Side-chain changes in a minibinder against a ThiS family protein

The target, a ThiS family protein from Syntrophorhabdus sp. PtaU1.Bin050, has this sequence: MQIKIRPNIEVPEIPQAIELDEGACLRDALLVVTPQLVDAKTGKYRDDPDIWEVTLNGISIYALPKGLETRMKEGDAIGMELILISGG

The starting design is an 89-residue helical minibinder: HRAMRLIRQFERRLQAVLQRARRQFARAKSEAEARAIFKRSKREMDRKFLRYEPLLESREDQAELTRVLVNNLYPLQDAKDDAIERLAQ

Predicted complex (target, then binder):
């Protein structure tokens, strides 16, 4: 199935789309796109991911009831917003 | 070659921030302190990124600047996580 990747800023290593096997979850997608956002020990989303804000179809990853275990569907869109802090 | 010089200068400045943050993490006495070190250091890296980004005209050069930022933010996050794990022992 095809998953769309929509970062708010262009990064060379981030693809515009990826292919995942049937039954894949959000963790599988993130491991392909940006494995640094998945805790290697627990397989969970990192507690303080101040680098990227990740959404699935516009819904924050923190609002997903199953978190990274959320099943992916054909045409799902993963949003990635680089968190830039100006001021204090 | 101007873009290349700017990107290399940006990288050197981010590496200096990262190295200073690593020394601060080594001395951190609490999880709250480690989280504060991360936030201040990330803010410094972000501010430098925002200062350099408009000086680059091509999409490819701007993307390279973003790559350099992310490649320094990930080690910064790892250093914070390592410090917090150390303090939990």
């Amino acid at each position: 199935m095809q998953i769309k990747i929509r970062p708010n800023i262009e990064v060379p290593e981030i693809p515009q789309a990826i292919e995942l096997d049937e039954g894949a979850c959000l963790r599988d997608a993130l491991l392909v796109v940006t494995p640094q956002l998945v805790d290697a020990k627990t397989g969970k989303y990192r507690d303080d991911p101040d680098i990227w804000e990740v959404t699935l179809n516009g819904i924050s990853i923190y609002a997903l009831p199953k978190g990274l275990e959320t099943r992916m569907k054909e045409g799902d869109a993963i949003g990635m917003e680089l968190i830039l802090i100006s001021g204090g | 070659h101007r873009a290349m010089r700017l990107i290399r200068q940006f990288e050197r400045r981010l590496q200096a921030v990262l190295q200073r943050a690593r020394r601060q993490f080594a001395r951190a006495k609490s999880e709250a302190e480690a989280r504060a070190i991360f936030k201040r250091s990330k803010r410094e890296m972000d501010r430098k990124f925002l200062r350099y980004e408009p000086l680059l005209e091509s999409r490819e050069d701007q993307a390279e600047l973003t790559r350099v930022l992310v490649n320094n933010l990930y080690p910064l996050q790892d250093a914070k996580d390592d410090a917090i794990e150390r303090l939990a022992q």

The site consists mostly of target loops, including Ile9 to Glu13, Gln36, the highly charged stretch from Arg46 to Ile51, and Ile83 to Gly87, along with the strand residues Trp52 and Leu82. The binder meets it with helices 2 and 3. None of these binders has been made or assayed, and all structures and binding effects are computed. Every mutation is in the binder, and each mutant is compared with the parent, meaning the best design up to that point.

1. What does Gln77Arg, in helix 3, do to the starting design? The modelled interface improves greatly, and this mutant becomes the parent. Glutamine hydrogen-bonds to target Arg46 and lies against both that residue and Ile51. Arginine keeps the packing and instead hydrogen-bonds to the side chain and backbone of target Gln36, while binder Arg67 picks up target Pro12. The longer reach and extra hydrogen-bond donors apparently outweigh having a positive charge near Arg46.

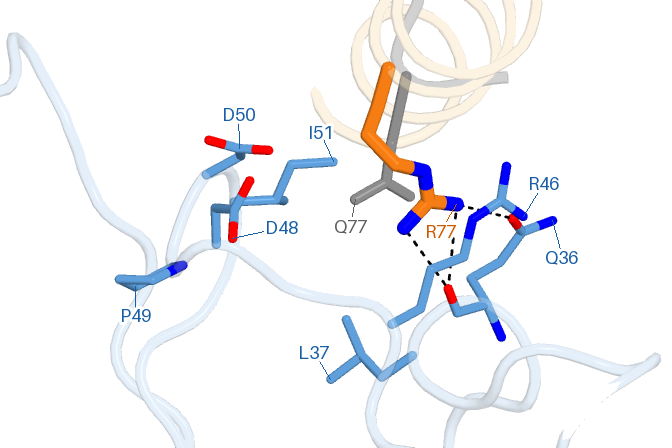
Gln77Arg among target residues including Gln36, Arg46 and Ile51, with the old side chain gray, the new one orange and the target blue. Only one of the repeated predictions is pictured each time, with dashes for its possible hydrogen bonds; the description keeps to bonds found in a majority of the models.

2. How does Tyr74Val, also in helix 3, fare? Computed binding goes down sharply. Tyrosine hydrogen-bonds to target Thr34 and Trp52 and rests against Gln36, Ile51 and Trp52, whereas valine touches only Gln36. Contacts along helix 2 also rearrange. A short, nonpolar side chain probably can neither fill this space nor reach the polar partners.

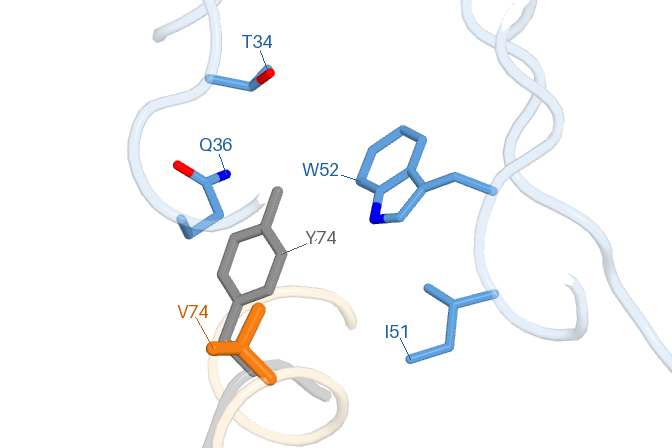
Tyr74Val with target Thr34, Gln36, Ile51 and Trp52.

3. Asp78Glu lengthens an acidic side chain in helix 3 by one carbon; what follows? The mutant is much less likely to bind, by the model. Aspartate forms a salt bridge with target Arg46, but glutamate finds no lasting partner, and binder Arg77 loses a hydrogen bond to target Gln36. Since the charge is the same, the placement of the carboxylate seems to be what matters.

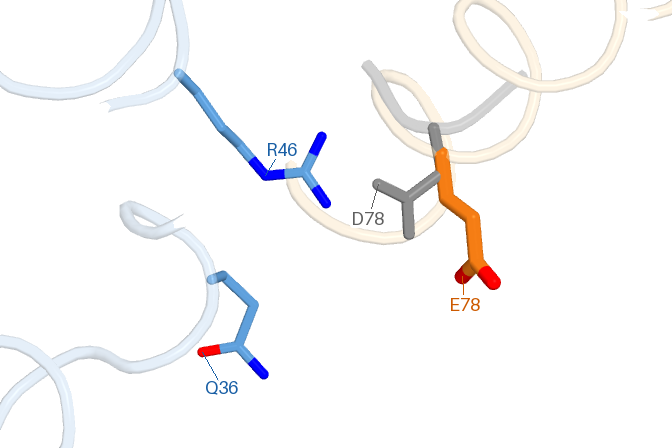
Asp78Glu with target Gln36 and Arg46.

4. What is the effect of Asp81Asn, one turn further along? Computed binding goes up, and the mutation joins Gln77Arg in the parent. The salt bridge to target Arg46 gives way to a hydrogen bond with that residue's backbone. Binder Arg77 gains a salt bridge with target Asp47 and packs against Asp47 and Asp50, although binder Leu50 loses target Ile85. Removing a negative charge may suit this acidic loop and free Arg77 to engage it.

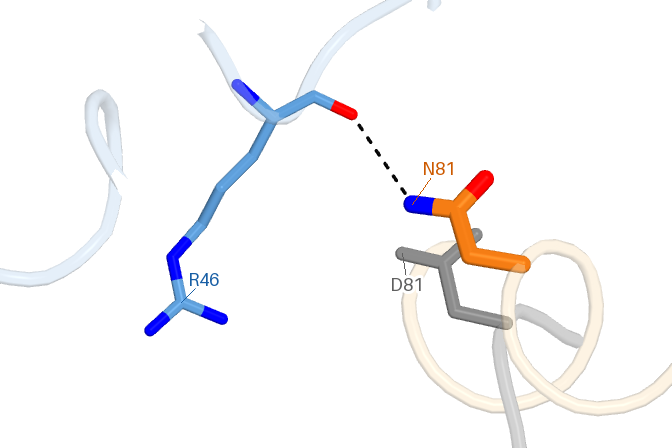
Asp81Asn beside target Arg46.

5. Where does Lys80Val, in helix 3, leave the design? The modelled interface deteriorates badly. In the parent, the lysine forms a salt bridge with target Asp50; valine makes no consistent contact. Binder Lys42 and Arg77 pick up interactions with Asp50, but binder Arg35 loses its bridge to target Asp48. The acidic loop appears to favor a long, positive side chain here.

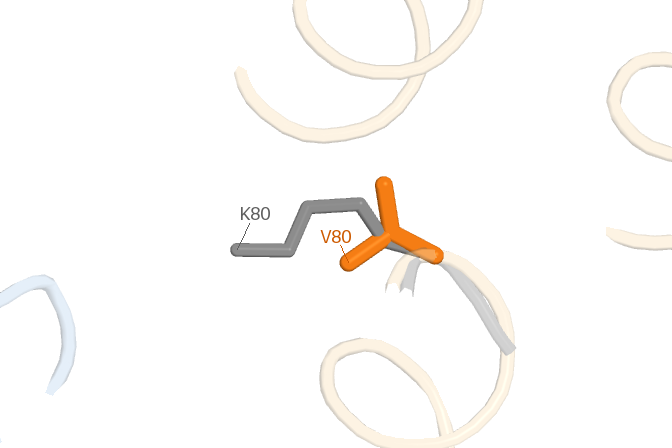
Lys80Val, with the old binder superimposed on the new pose and no target residue near enough to show.

6. What happens when Leu73Ile swaps one isomer for another in helix 3? Computed binding falls steeply. Both residues pack against target Ile51, so the direct contact does not explain the drop. Elsewhere, the salt bridges from binder Arg35 to target Asp48 and from binder Lys80 to target Asp50 disappear, and binder Lys39 pairs with Asp50 instead. Isoleucine branches closer to the backbone, which may shift how the binder sits on this loop.

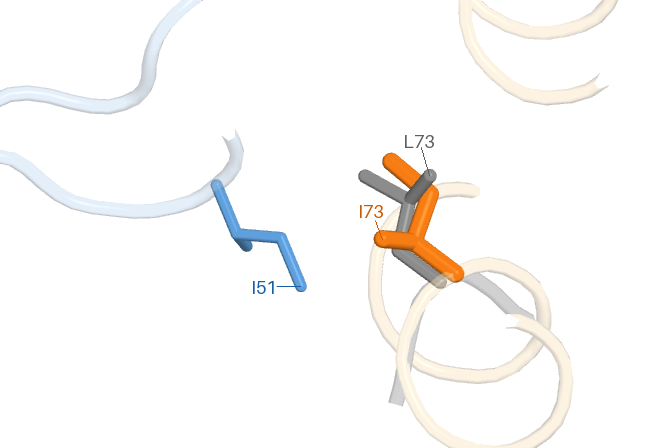
Leu73Ile beside target Ile51.

7. How does the model respond to Arg35Glu, a charge reversal in helix 2? It makes binding far less likely. Arginine's salt bridge with target Asp48 is replaced by a negative charge close to target Asp50. Binder Arg43 also loses target Ile85, and binder Asn81 its hydrogen bond to the backbone of target Arg46. Trading attraction for repulsion at the acidic loop is the likely cause.

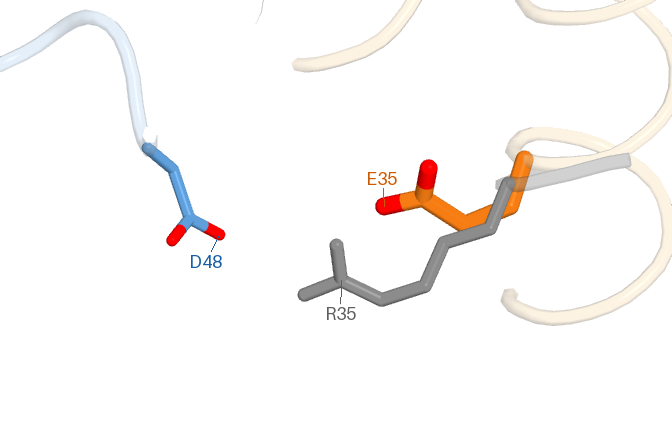
Arg35Glu beside target Asp48.

8. What comes of Asp46Leu, a hydrophobic replacement in helix 2? The modelled interface deteriorates markedly. The binder's aspartate both packs against target Leu84 and hydrogen-bonds to the backbone of Ile85. Leucine manages only the packing, and binder Arg43 also loses contact with Ile85. Despite the nonpolar side chains in this target segment, its backbone seems to need a polar partner.

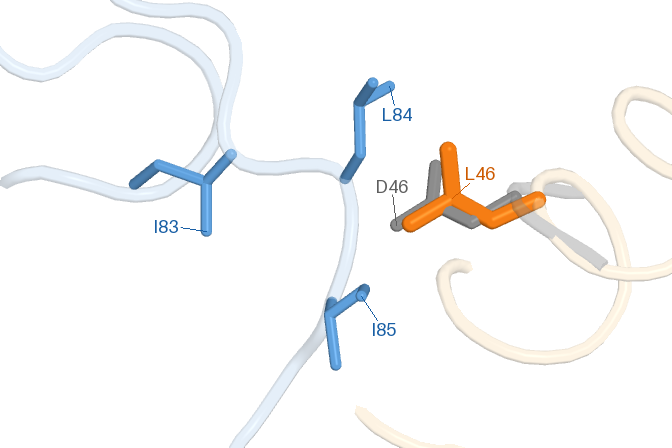
Asp46Leu with target Ile83, Leu84 and Ile85.

9. Does Leu50His, a turn further along helix 2, make a difference? Computed binding is essentially unchanged, so the parent stays. Leucine only grazes target Leu84 and Ser86. Histidine packs against Leu84 and hydrogen-bonds to the backbone of Ile85, and binder Val70 gains contact with target Leu82. The added contacts bring no clear benefit, perhaps because the new hydrogen bond merely replaces one to water.

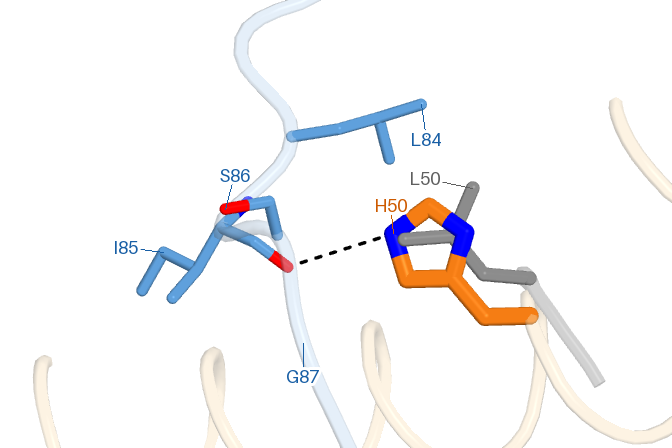
Leu50His with target Leu84, Ile85, Ser86 and Gly87.

10. How does Ala63Lys, in helix 3, compare with the parent? It is about as likely to bind, by the model, and is not carried forward. Lysine keeps alanine's packing against target Glu10 and Pro12 and adds a salt bridge to Glu10. Meanwhile, binder Arg67 loses its bridge to target Glu13, so the gain and loss may cancel.

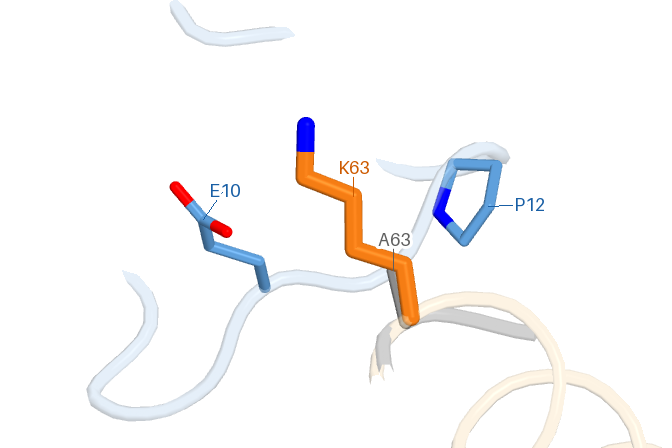
Ala63Lys with target Glu10 and Pro12.

11. What does reversing a charge in helix 3 with Arg59Glu do? The modelled interface holds roughly level, and the parent is retained. Arginine packs against target Glu10 and forms a salt bridge with it, while glutamate puts a like charge nearby. That this costs so little suggests the pair contributes little, possibly because water screens the charges.

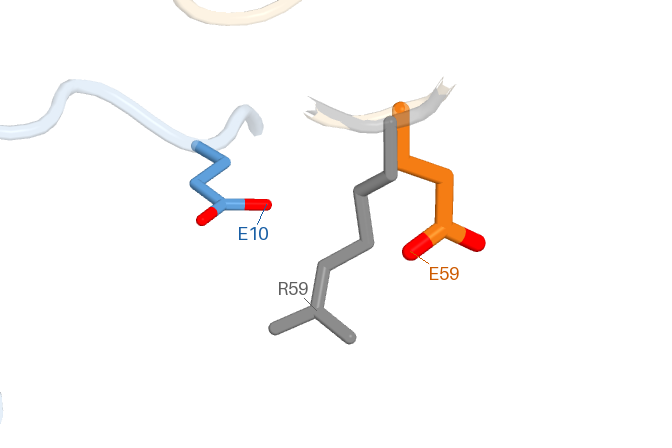
Arg59Glu beside target Glu10.

12. What is the result of placing an aromatic ring in helix 3 with Lys80Phe? Computed binding goes down heavily. Like valine, phenylalanine gives up the salt bridge to target Asp50 and makes no stable contact of its own. Binder Phe49 and Ala63 also lose their packing against target Ile9 and Glu10, respectively. With small and large hydrophobic residues both faring poorly, the lysine's charge is probably what counts.

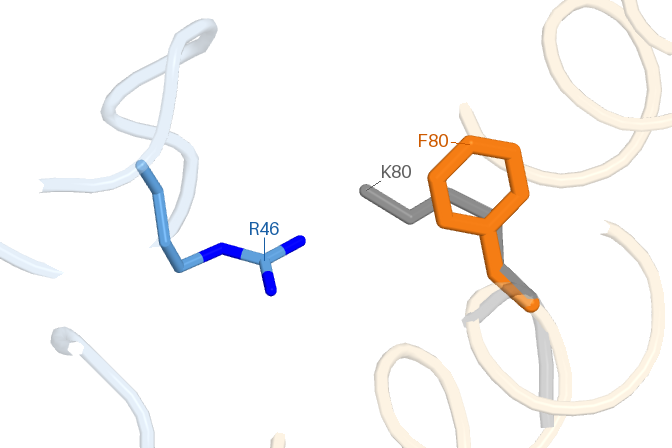
Lys80Phe near target Arg46, with the old binder superimposed on the new pose.

13. Phe38Tyr adds a hydroxyl to a ring in helix 2; how does it turn out? The mutant is far less likely to bind, by the model. Either ring lies against target Asp50, and the hydroxyl gains no hydrogen bond to the target. Around it, binder Arg35, Arg77 and Asn81 lose contacts with target Asp48, Asp50 and Arg46, respectively. The extra group may unsettle the fit to this loop, though the ring's own contact does not show how.

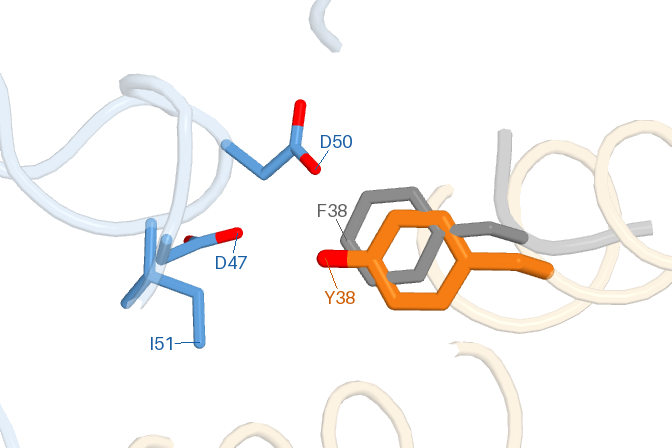
Phe38Tyr with target Asp47, Asp50 and Ile51.

14. What about the smaller side chain of Leu73Val? The modelled interface deteriorates severely. Valine still touches target Ile51, but the bridge from binder Arg35 to target Asp48 vanishes, as it does with isoleucine. Both replacements branch at the beta carbon and suit helices less well than leucine, which offers a possible explanation where the contacts offer little.

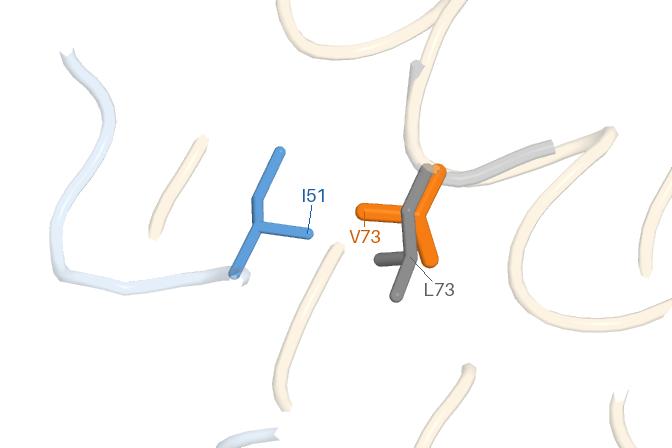
Leu73Val beside target Ile51.

15. What happens when Tyr74Phe removes a hydroxyl and keeps the ring? Computed binding drops sharply. The parent's tyrosine packs against target Gln36 and Ile51 and hydrogen-bonds to Trp52. The mutant cannot be placed on the target with confidence, so its contacts are uncertain. Taken with the valine result, this suggests that the hydroxyl helps anchor the binder and that a ring alone is insufficient.

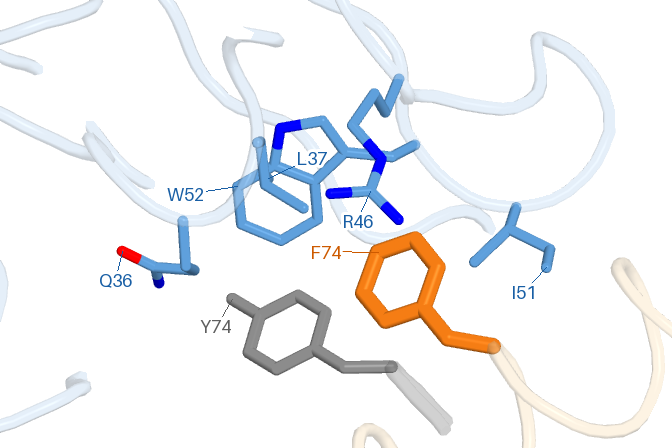
Tyr74Phe with target Gln36, Leu37, Arg46, Ile51 and Trp52.

16. How does a bulky ring fare in helix 2 with Asp46Phe? Binding becomes much less likely, by the model. Phenylalanine, like leucine, keeps the packing against target Leu84 but cannot hydrogen-bond to the Ile85 backbone. Binder Arg43 again loses Ile85, and binder Phe49 loses target Ile9 and Leu84. Extra hydrophobic bulk apparently cannot substitute for the aspartate's polar contact.

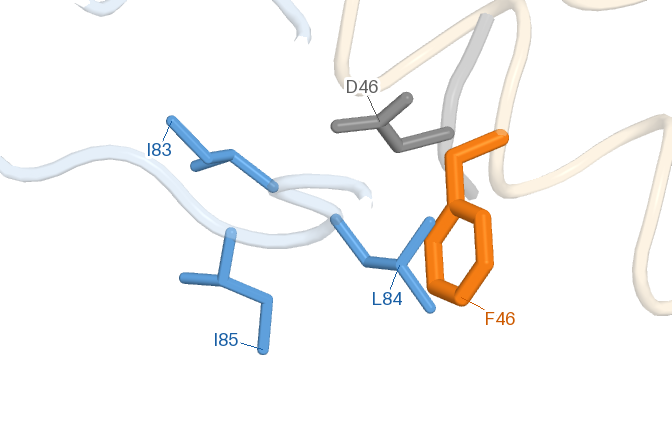
Asp46Phe with target Ile83, Leu84 and Ile85.

The best design overall is Gln77Arg/Asp81Asn, which has a confidently predicted interface and is far more likely to bind than the starting design, by the model. Its sequence is: HRAMRLIRQFERRLQAVLQRARRQFARAKSEAEARAIFKRSKREMDRKFLRYEPLLESREDQAELTRVLVNNLYPLRDAKNDAIERLAQ

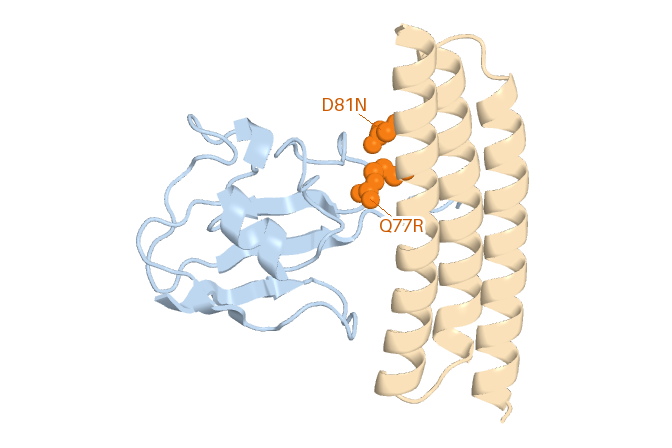
The final complex, with the target pale blue, the binder pale orange and the side chains that differ from the start shown as orange spheres.

The predictions favor a binder that closely complements the target's Arg46 to Trp52 stretch and neighboring Gln36. Positive side chains at binder positions 35, 77 and 80 meet target Asp48, Asp47 and Asp50, respectively, with Arg77 also hydrogen-bonding to Gln36. Target Arg46 is best served by a short aspartate at binder position 78 and a neutral asparagine at 81. Binder Tyr74 supplies a ring against target Ile51 and a hydroxyl for Trp52, while Leu73 and Phe38 are preferred even to close relatives. On helix 2, binder Asp46 provides a hydrogen-bond acceptor for the backbone of target Ile85.

The predictions argue against hydrophobic replacements at binder positions 46 and 80, an acid at 35, beta branching at 73, a longer acid at 78, and either removing the hydroxyl at 74 or adding one at 38. Binder positions 50, 59 and 63 tolerate the changes tried, but extra contacts from 50 and 63 bring no clear gain in predicted binding.